# Antibody Fv mutations against a CsbD protein

The target was CsbD, a putative stress response protein from Salinisphaeraceae.

Target sequence: MAQSSDKWEGRWDRVKGKAREHFGRLTDDDVEEARGKRENLLGKIQEKYGETKEKAEEMLKDFERRHF

Starting Fv, numbered sequentially along each chain: VH: QVHLEESGGGLVKPGGSLRLSCVASGFTFDDYDMSWIRQAPGKGLEWLSYIRGDGDYTSNADSMKGRFTISRDNARSSLYLQVHSLRVEDTAVYYCAREDSEISSSPYPFAHWGQGTLVTVSS VL: QSALTQPPSASGTPGQRVTISCSGSSSNIGGGNVHWYQQLPGTAPKLLIYSNNKRPSGVPDRFSGSRSGTSASLAISGLRSEDEADYYCAAYVFSSSPQVFGTGTKVTVL

Predicted complex (target, then binder):
């Protein structure tokens, strides 16, 4: 958990464009509002996809496996 | 300039095994994620397997787990698909494809494909 | 993993506009990343449209794409004889990172 959050913040500028494209329902503002924080992006996924936290976590892990 | 060339197809009996190869040129191979996709005669496209550029993550279609193993040798710019326990329904042209991160902003288009290699499974 | 649904065929005369639908679900097309591939007879597929509506370099602007809800569409305006090919949509499925392809549409130029 903590190591994953540190990797997120350190890599955010490089991967935020990929997150925007990977999660097609997120706007540029949604991605920027995450501020490189994993938990914030998870919340945006939940909100914009209307999914449970558990499903949104699965979706975010998929992104992490491809890009981290 | 980007070129992908599959090989290793052929005629094989049911229950047999093959190793398909894809040799890449014209780009820095280990920077790119790769997939195998197949097409049975007269049928549509079916995604089979994916491997990340560094080789440290793979994903397979659920129906293919346990029979197909994707791998890569970045020093040789080569992608492989080991296929086991072949069945008649595995008869298809097998394509290697590169995911194109340089088109930017899209996580998974296949912009570059090889010509395909034919696997025929027949008794 | 079910294929995306496309009409099996479509046709038009030279100069006409042809559209091809692609129907899926909230878990694939609804995820927002749809690609289209053209497959000329006897050849490998070629990327035609990516990310719903973007064209790679070299693809004529008479090809356009769109996505709405759980459906996507490819349009070919100014139909030409060289457009006679099979067309496949594809969408990203989150959970296990596979792409799912459509059933394919054969376009015939009359």
């Amino acid at each position: 958990m903590a190591q994953s959050s540190d990797k997120w913040e350190g890599r955010w500028d490089r991967v935020k464009g990929k997150a925007r494209e990977h999660f097609g329902r997120l706007t540029d503002d949604d991605v920027e509002e995450a501020r490189g924080k994993r938990e914030n992006l998870l919340g945006k996924i939940q909100e914009k996809y209307g999914e449970t936290k558990e499903k949104a976590e699965e979706m975010l892990k998929d992104f992490e496996r491809r890009h981290f | 300039q980007v070129h992908l060339e599959e090989s290793g197809g052929g005629l094989v009996k049911p229950g047999g095994s093959l190793r398909l190869s894809c040799v890449a040129s014209g780009f820095t191979f280990d920077d790119y994620d790769m997939s195998w996709i197949r097409q049975a005669p007269g049928k549509g496209l079916e995604w089979l397997s994916y491997i990340r550029g560094d080789g440290d993550y793979t994903s397979n279609a659920d129906s293919m787990k346990g029979r197909f193993t994707i791998s890569r040798d970045n020093a040789r710019s080569s992608l492989y698909l080991q296929v086991h326990s072949l069945r008649v329904e595995d008869t298809a042209v097998y394509y290697c494809a590169r995911e194109d991160s340089e088109i930017s902003s899209s996580p998974y288009p296949f912009a570059h494909w090889g010509q395909g290699t034919l696997v025929t499974v027949s008794s | 993993q079910s294929a995306l649904t496309q009409p099996p065929s479509a046709s038009g005369t030279p100069g006409q506009r042809v559209t091809i639908s692609c129907s899926g679900s909230s878990s694939n097309i609804g995820g927002g990343n749809v690609h289209w591939y053209q497959q000329l007879p006897g050849t490998a597929p070629k990327l035609l449209i990516y990310s719903n509506n973007k064209r790679p370099s070299g693809v004529p602007d008479r090809f356009s794409g769109s996505r709405s809800g759980t459906s996507a569409s490819l349009a070919i305006s100014g139909l030409r004889s060289e457009d006679e090919a099979d067309y496949y949509c594809a969408a990203y499925v989150f959970s296990s990172s596979p792409q799912v392809f459509g059933t394919g549409t054969k376009v015939t130029v009359l």

Binding was never measured; every structure and outcome described here is a computed prediction.

## Heavy Y50->W + light Y92->I + light F94->Y

Together, these mutations weakened the modelled interaction. In the starting design, heavy Y50 lay against target R66, while light Y92 touched target H22 and R66 and hydrogen-bonded to D62. Light F94 sat among target H22, F23, Y49 and M59. The mutant could not be placed reliably, so its contacts were unknown and no single mutation could be blamed. The starting Fv remained the working design.

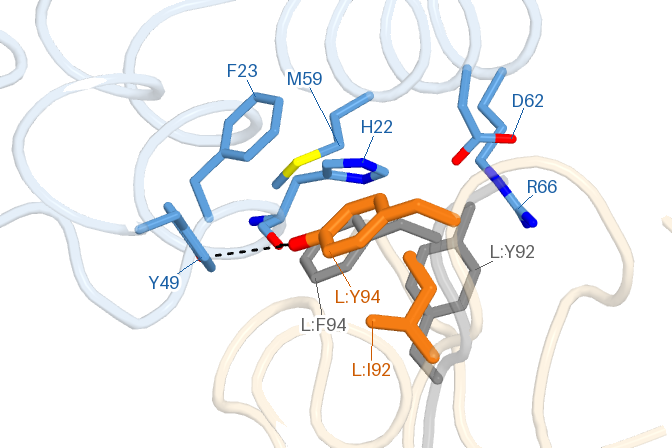
Light F94->Y and Y92->I are shown near target H22, F23, Y49, M59, D62 and R66, with old side chains gray, new ones orange and target residues blue. Each close-up shows one of several predicted models, with close polar atoms joined by dashes; the description keeps to bonds found in a majority of the models.

## Light F94->I

Light F94->I alone was computed to be unfavorable and was dropped. Isoleucine is hydrophobic too, but its branched shape may have suited target H22, F23, Y49 and M59 less well than a flat ring. No dependable structure emerged to check that inference.

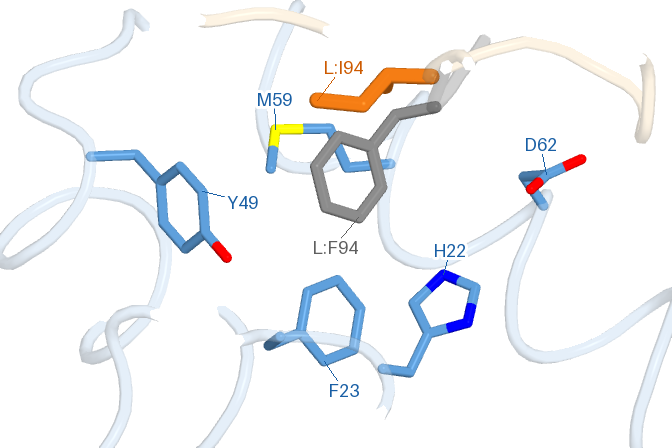
Light F94->I is shown with target H22, F23, Y49, M59 and D62.

## Heavy R52->L + heavy S105->A + heavy P109->V

The modelled interaction got stronger with this combination, which became the working design. Heavy R52 had touched target R66 and hydrogen-bonded to the R65 backbone. Leucine instead rested against R65, plausibly easing repulsion between arginines. Heavy A105 kept serine's contact with target E21, reached K18 and formed a backbone hydrogen bond to E21. Heavy position 109 made no lasting contact before or after.

Elsewhere, heavy Y108 gained a hydrogen bond to target R66, as did the light S26 and G31 backbones to target R25, while light Y92 left target H22. The mutations' contributions could not be separated.

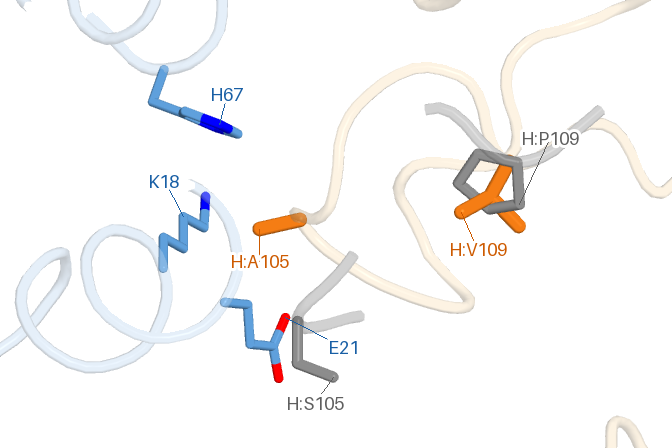
Heavy S105->A and P109->V appear with target K18, E21 and H67, the old binder overlaid on the new pose.

## Heavy D33->S

Heavy D33->S was computed to be favorable and was kept. In the working design, this CDR-H1 aspartate had formed a salt bridge with target R66. Serine made no persistent contact, and the light S26 backbone also lost its bond to target R25. These losses did not explain the gain, although one possibility was that burying the aspartate cost more than its salt bridge returned.

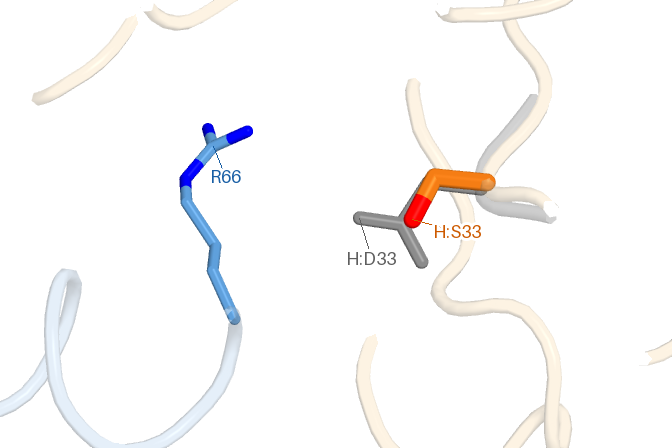
Heavy D33->S is shown beside target R66.

## Heavy Y108->R + light Y92->F + light S97->M

This set made the modelled interaction much weaker and was discarded. It removed the hydroxyls of heavy Y108 and light Y92, residues that had hydrogen-bonded to target R66 and D62, respectively. Light S97 had only grazed target D62. Lost bonds and a new positive charge near target R66 were both plausible causes, but the mutant's placement was too uncertain to tell.

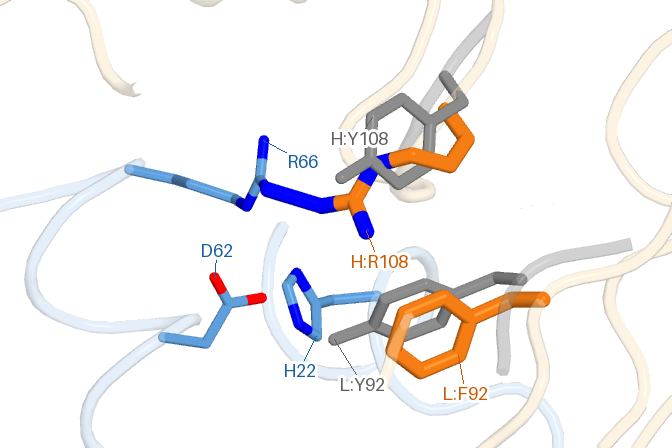
Heavy Y108->R and light Y92->F appear with target H22, D62 and R66.

## Light F94->P

Light F94->P left the modelled interaction essentially unchanged, and the working design kept phenylalanine. At this stage the ring lay against just Y49 and M59 of the target. Proline touched the same residues, suggesting that its small nonpolar ring was enough for this limited contact.

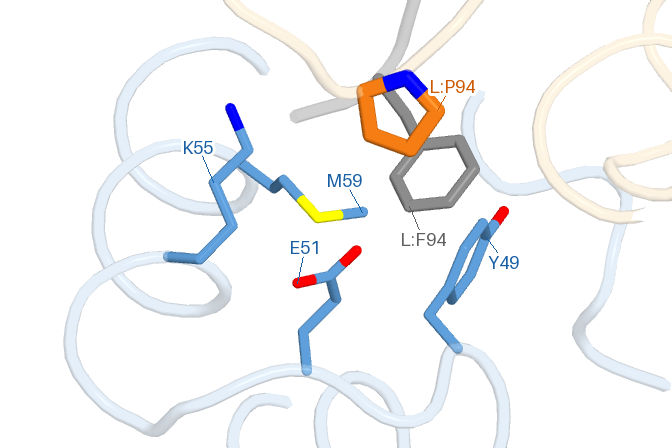
Light F94->P is shown with target Y49, E51, K55 and M59.

## Light P98->A

With light P98->A, the modelled interaction grew stronger, and the mutation was carried forward. Neither residue consistently touched the target, so contacts offered no explanation. Releasing proline's backbone constraint may have helped CDR-L3 position its other side chains.

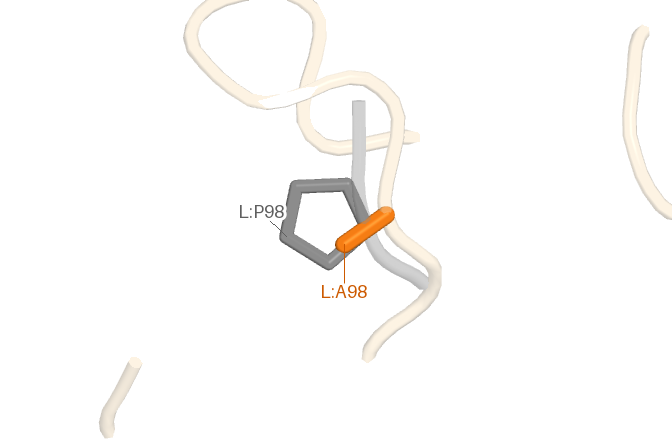
Light P98->A is shown with no target residue close enough to draw.

## Heavy D56->S + heavy Y108->G + light S97->R

These mutations were jointly computed to be favorable, and all entered the working design. Light S97 had only brushed target D62 and R66, whereas arginine lay against the acidic D62, though close to the positive R65. Heavy G108 gave up tyrosine's hydrogen bond to target R66, and heavy position 56 had no regular contact in either form.

Light Y92 now packed against target R66 and hydrogen-bonded to it, perhaps using room vacated by heavy Y108. The light G31 backbone regained a bond to target Y49, while light F94 and S95 lost contacts with target E51 and K55, respectively. No mutation could be credited alone.

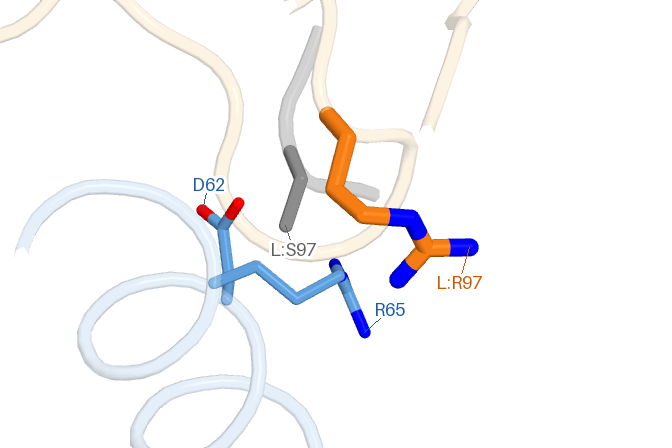
Light S97->R is shown with target D62 and R65.

## Heavy S104->E

Heavy S104->E sharply weakened the modelled interaction and was not kept. The small CDR-H3 serine had scarcely reached target E21. Glutamate pressed against it, bringing negative charges together and making repulsion the likely cause.

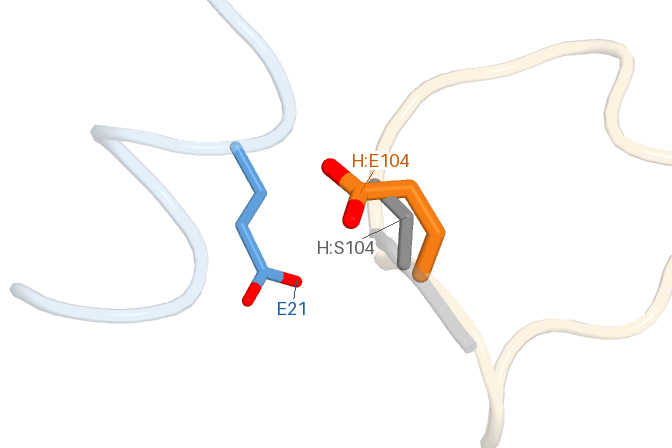
Heavy S104->E appears beside target E21.

## Light F94->P in the updated working design

On this background, light F94->P was computed to be strongly unfavorable and was rejected. Phenylalanine now contacted target H22 and F23 as well as Y49 and M59, and the proline mutant yielded no trustworthy pose. Proline had been tolerated when the ring covered less surface, but presumably could not replace this broader packing. An earlier neutral result thus did not transfer to a changed interface.

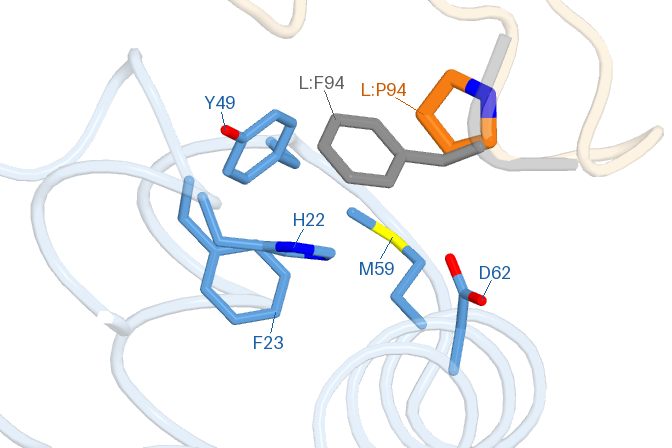
Light F94->P is overlaid on the earlier design's pose, with target H22, F23, Y49, M59 and D62.

## Light G31->V + light F94->P + light R97->S

A far weaker modelled interaction followed these mutations, and the working design stood. Light V31 touched target Y49 but lacked glycine's backbone hydrogen bond to it. Light P94 retained only target M59 from the ring's contacts. Light S97 exchanged arginine's packing for hydrogen bonds to target D62 and R65. Given the preceding mutant, proline probably accounted for much of the loss.

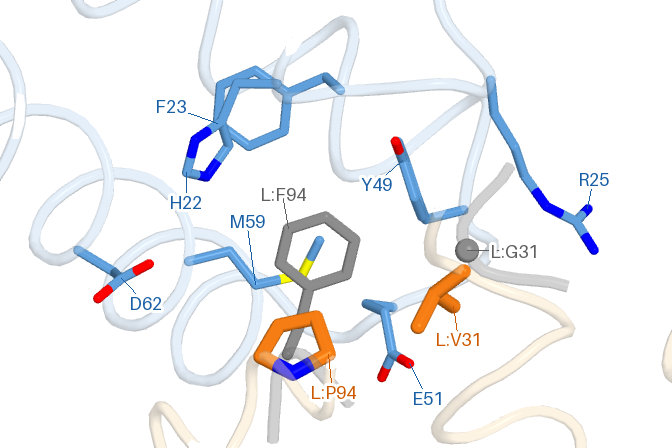
Light F94->P and G31->V appear with target residues including H22, F23, R25, Y49 and M59.

## Heavy S104->E + light S26->Y + light F94->L

This combination was computed to be unfavorable and was set aside. Heavy E104 again met the like charge of target E21. Light L94 kept phenylalanine's partners, but heavy L52 and light Y92 lost their packing against target R66. Where light S26 had hardly reached target R25, tyrosine lay against R25 and Y49, hydrogen-bonding to R25 and the Y49 and G50 backbones. The setback was smaller than with heavy S104->E alone, so the light mutations may have partly compensated.

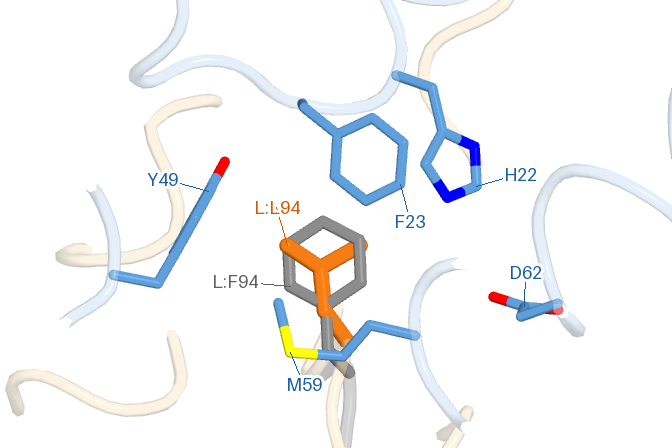
Light F94->L is shown with target H22, F23, Y49, M59 and D62.

## Light R97->I

The modelled interaction got weaker with light R97->I, so arginine stayed. Isoleucine still touched target D62 and removed the positive charge near target R65. The result suggested that arginine's attraction to D62, or its longer reach, outweighed that repulsion.

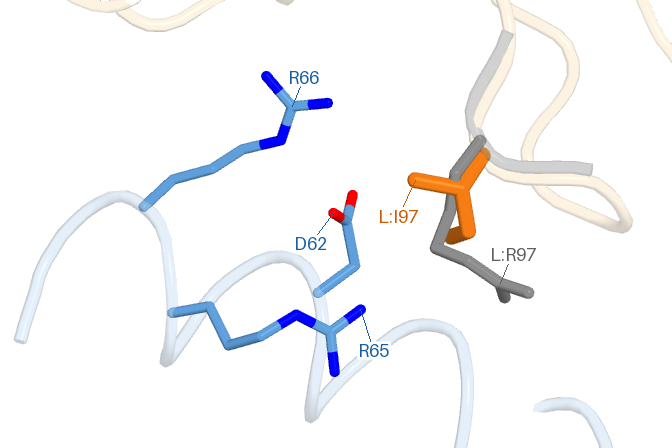
Light R97->I appears with target D62, R65 and R66.

## Light G31->A + light S96->L + light R97->L

Combined, these mutations were computed to be unfavorable, and none was retained. Light A31 kept the backbone hydrogen bond to target Y49 and added one to the R25 backbone. Light position 96 made no stable contact either way. Light L97 touched target D62 without complementing its charge, and light Y92 lost its packing against target R66. Losing the arginine may again have contributed.

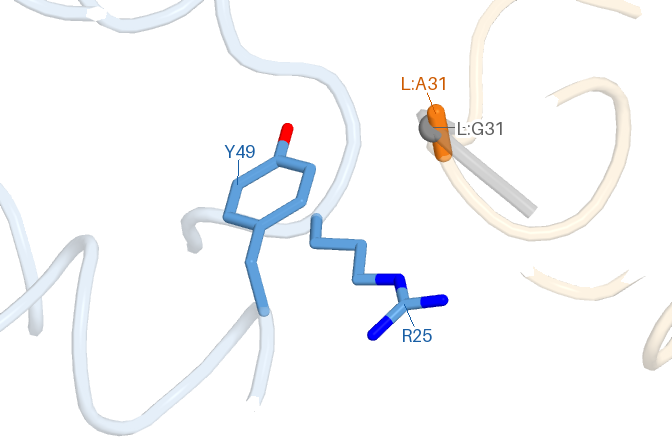
Light G31->A is shown with target R25 and Y49.

## Light G32->N + light Y92->F + light F94->L

This mutant's modelled interaction was much weaker, leaving the working design in place. Light N32 lost glycine's faint contact with target G24 and R25. Without a hydroxyl, light F92 lost the hydrogen bonds to target D62 and R66 and merely skimmed them. Light L94 kept the ring's partners, but the pose shifted and heavy L52 came away from target R66. The missing hydroxyl was a plausible cause, though never tested alone.

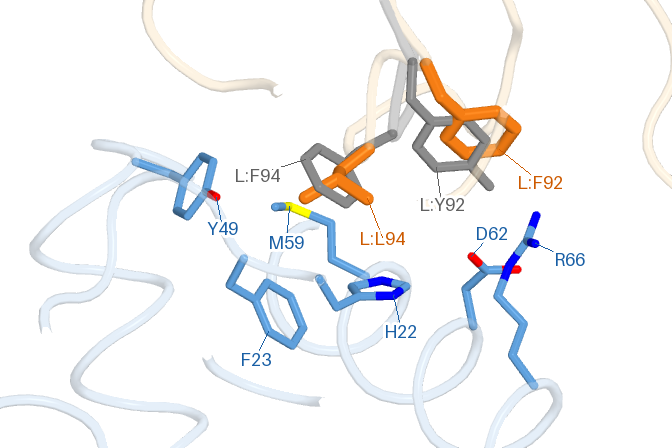
Light F94->L and Y92->F appear with target H22, F23, Y49, M59, D62 and R66.

## The final design and what the predictions favored

The best design carried heavy D33->S + R52->L + D56->S + S105->A + Y108->G + P109->V and light S97->R + P98->A. Its modelled interaction was far stronger than the starting Fv's, and its interface was confidently predicted.

Final sequence: VH: QVHLEESGGGLVKPGGSLRLSCVASGFTFDDYSMSWIRQAPGKGLEWLSYILGDGSYTSNADSMKGRFTISRDNARSSLYLQVHSLRVEDTAVYYCAREDSEISASPGVFAHWGQGTLVTVSS VL: QSALTQPPSASGTPGQRVTISCSGSSSNIGGGNVHWYQQLPGTAPKLLIYSNNKRPSGVPDRFSGSRSGTSASLAISGLRSEDEADYYCAAYVFSSRAQVFGTGTKVTVL

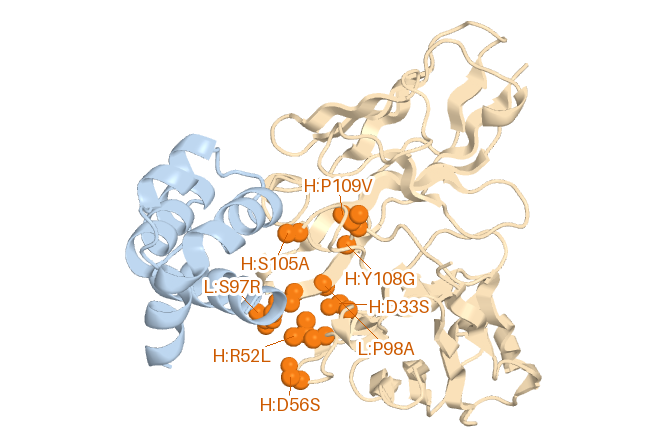
The whole final complex is shown with the target pale blue, the binder pale orange and side chains that differ from the start as orange spheres.

The predictions favored phenylalanine at light 94, spanning target H22, F23, Y49 and M59. Around target D62, they favored arginine at light 97 and, less certainly, a hydrogen-bonding tyrosine at light 92. Target R66 was held by light Y92, heavy Y50, L52 and P107, and a salt bridge from heavy E99, while heavy L52 and Y57 covered target R65. Small residues suited heavy 33 and, in combined mutants, heavy 105 and 108. The light G30 and G31 backbones bonded to target R25 and Y49, and light N33 to the target E21 backbone.

The predictions argued against glutamate at heavy 104 beside target E21, aliphatic replacements for light R97, and isoleucine or proline at light 94 when the ring covered its whole patch. Every mutant that replaced light Y92 also had a weaker modelled interaction, although each carried other mutations.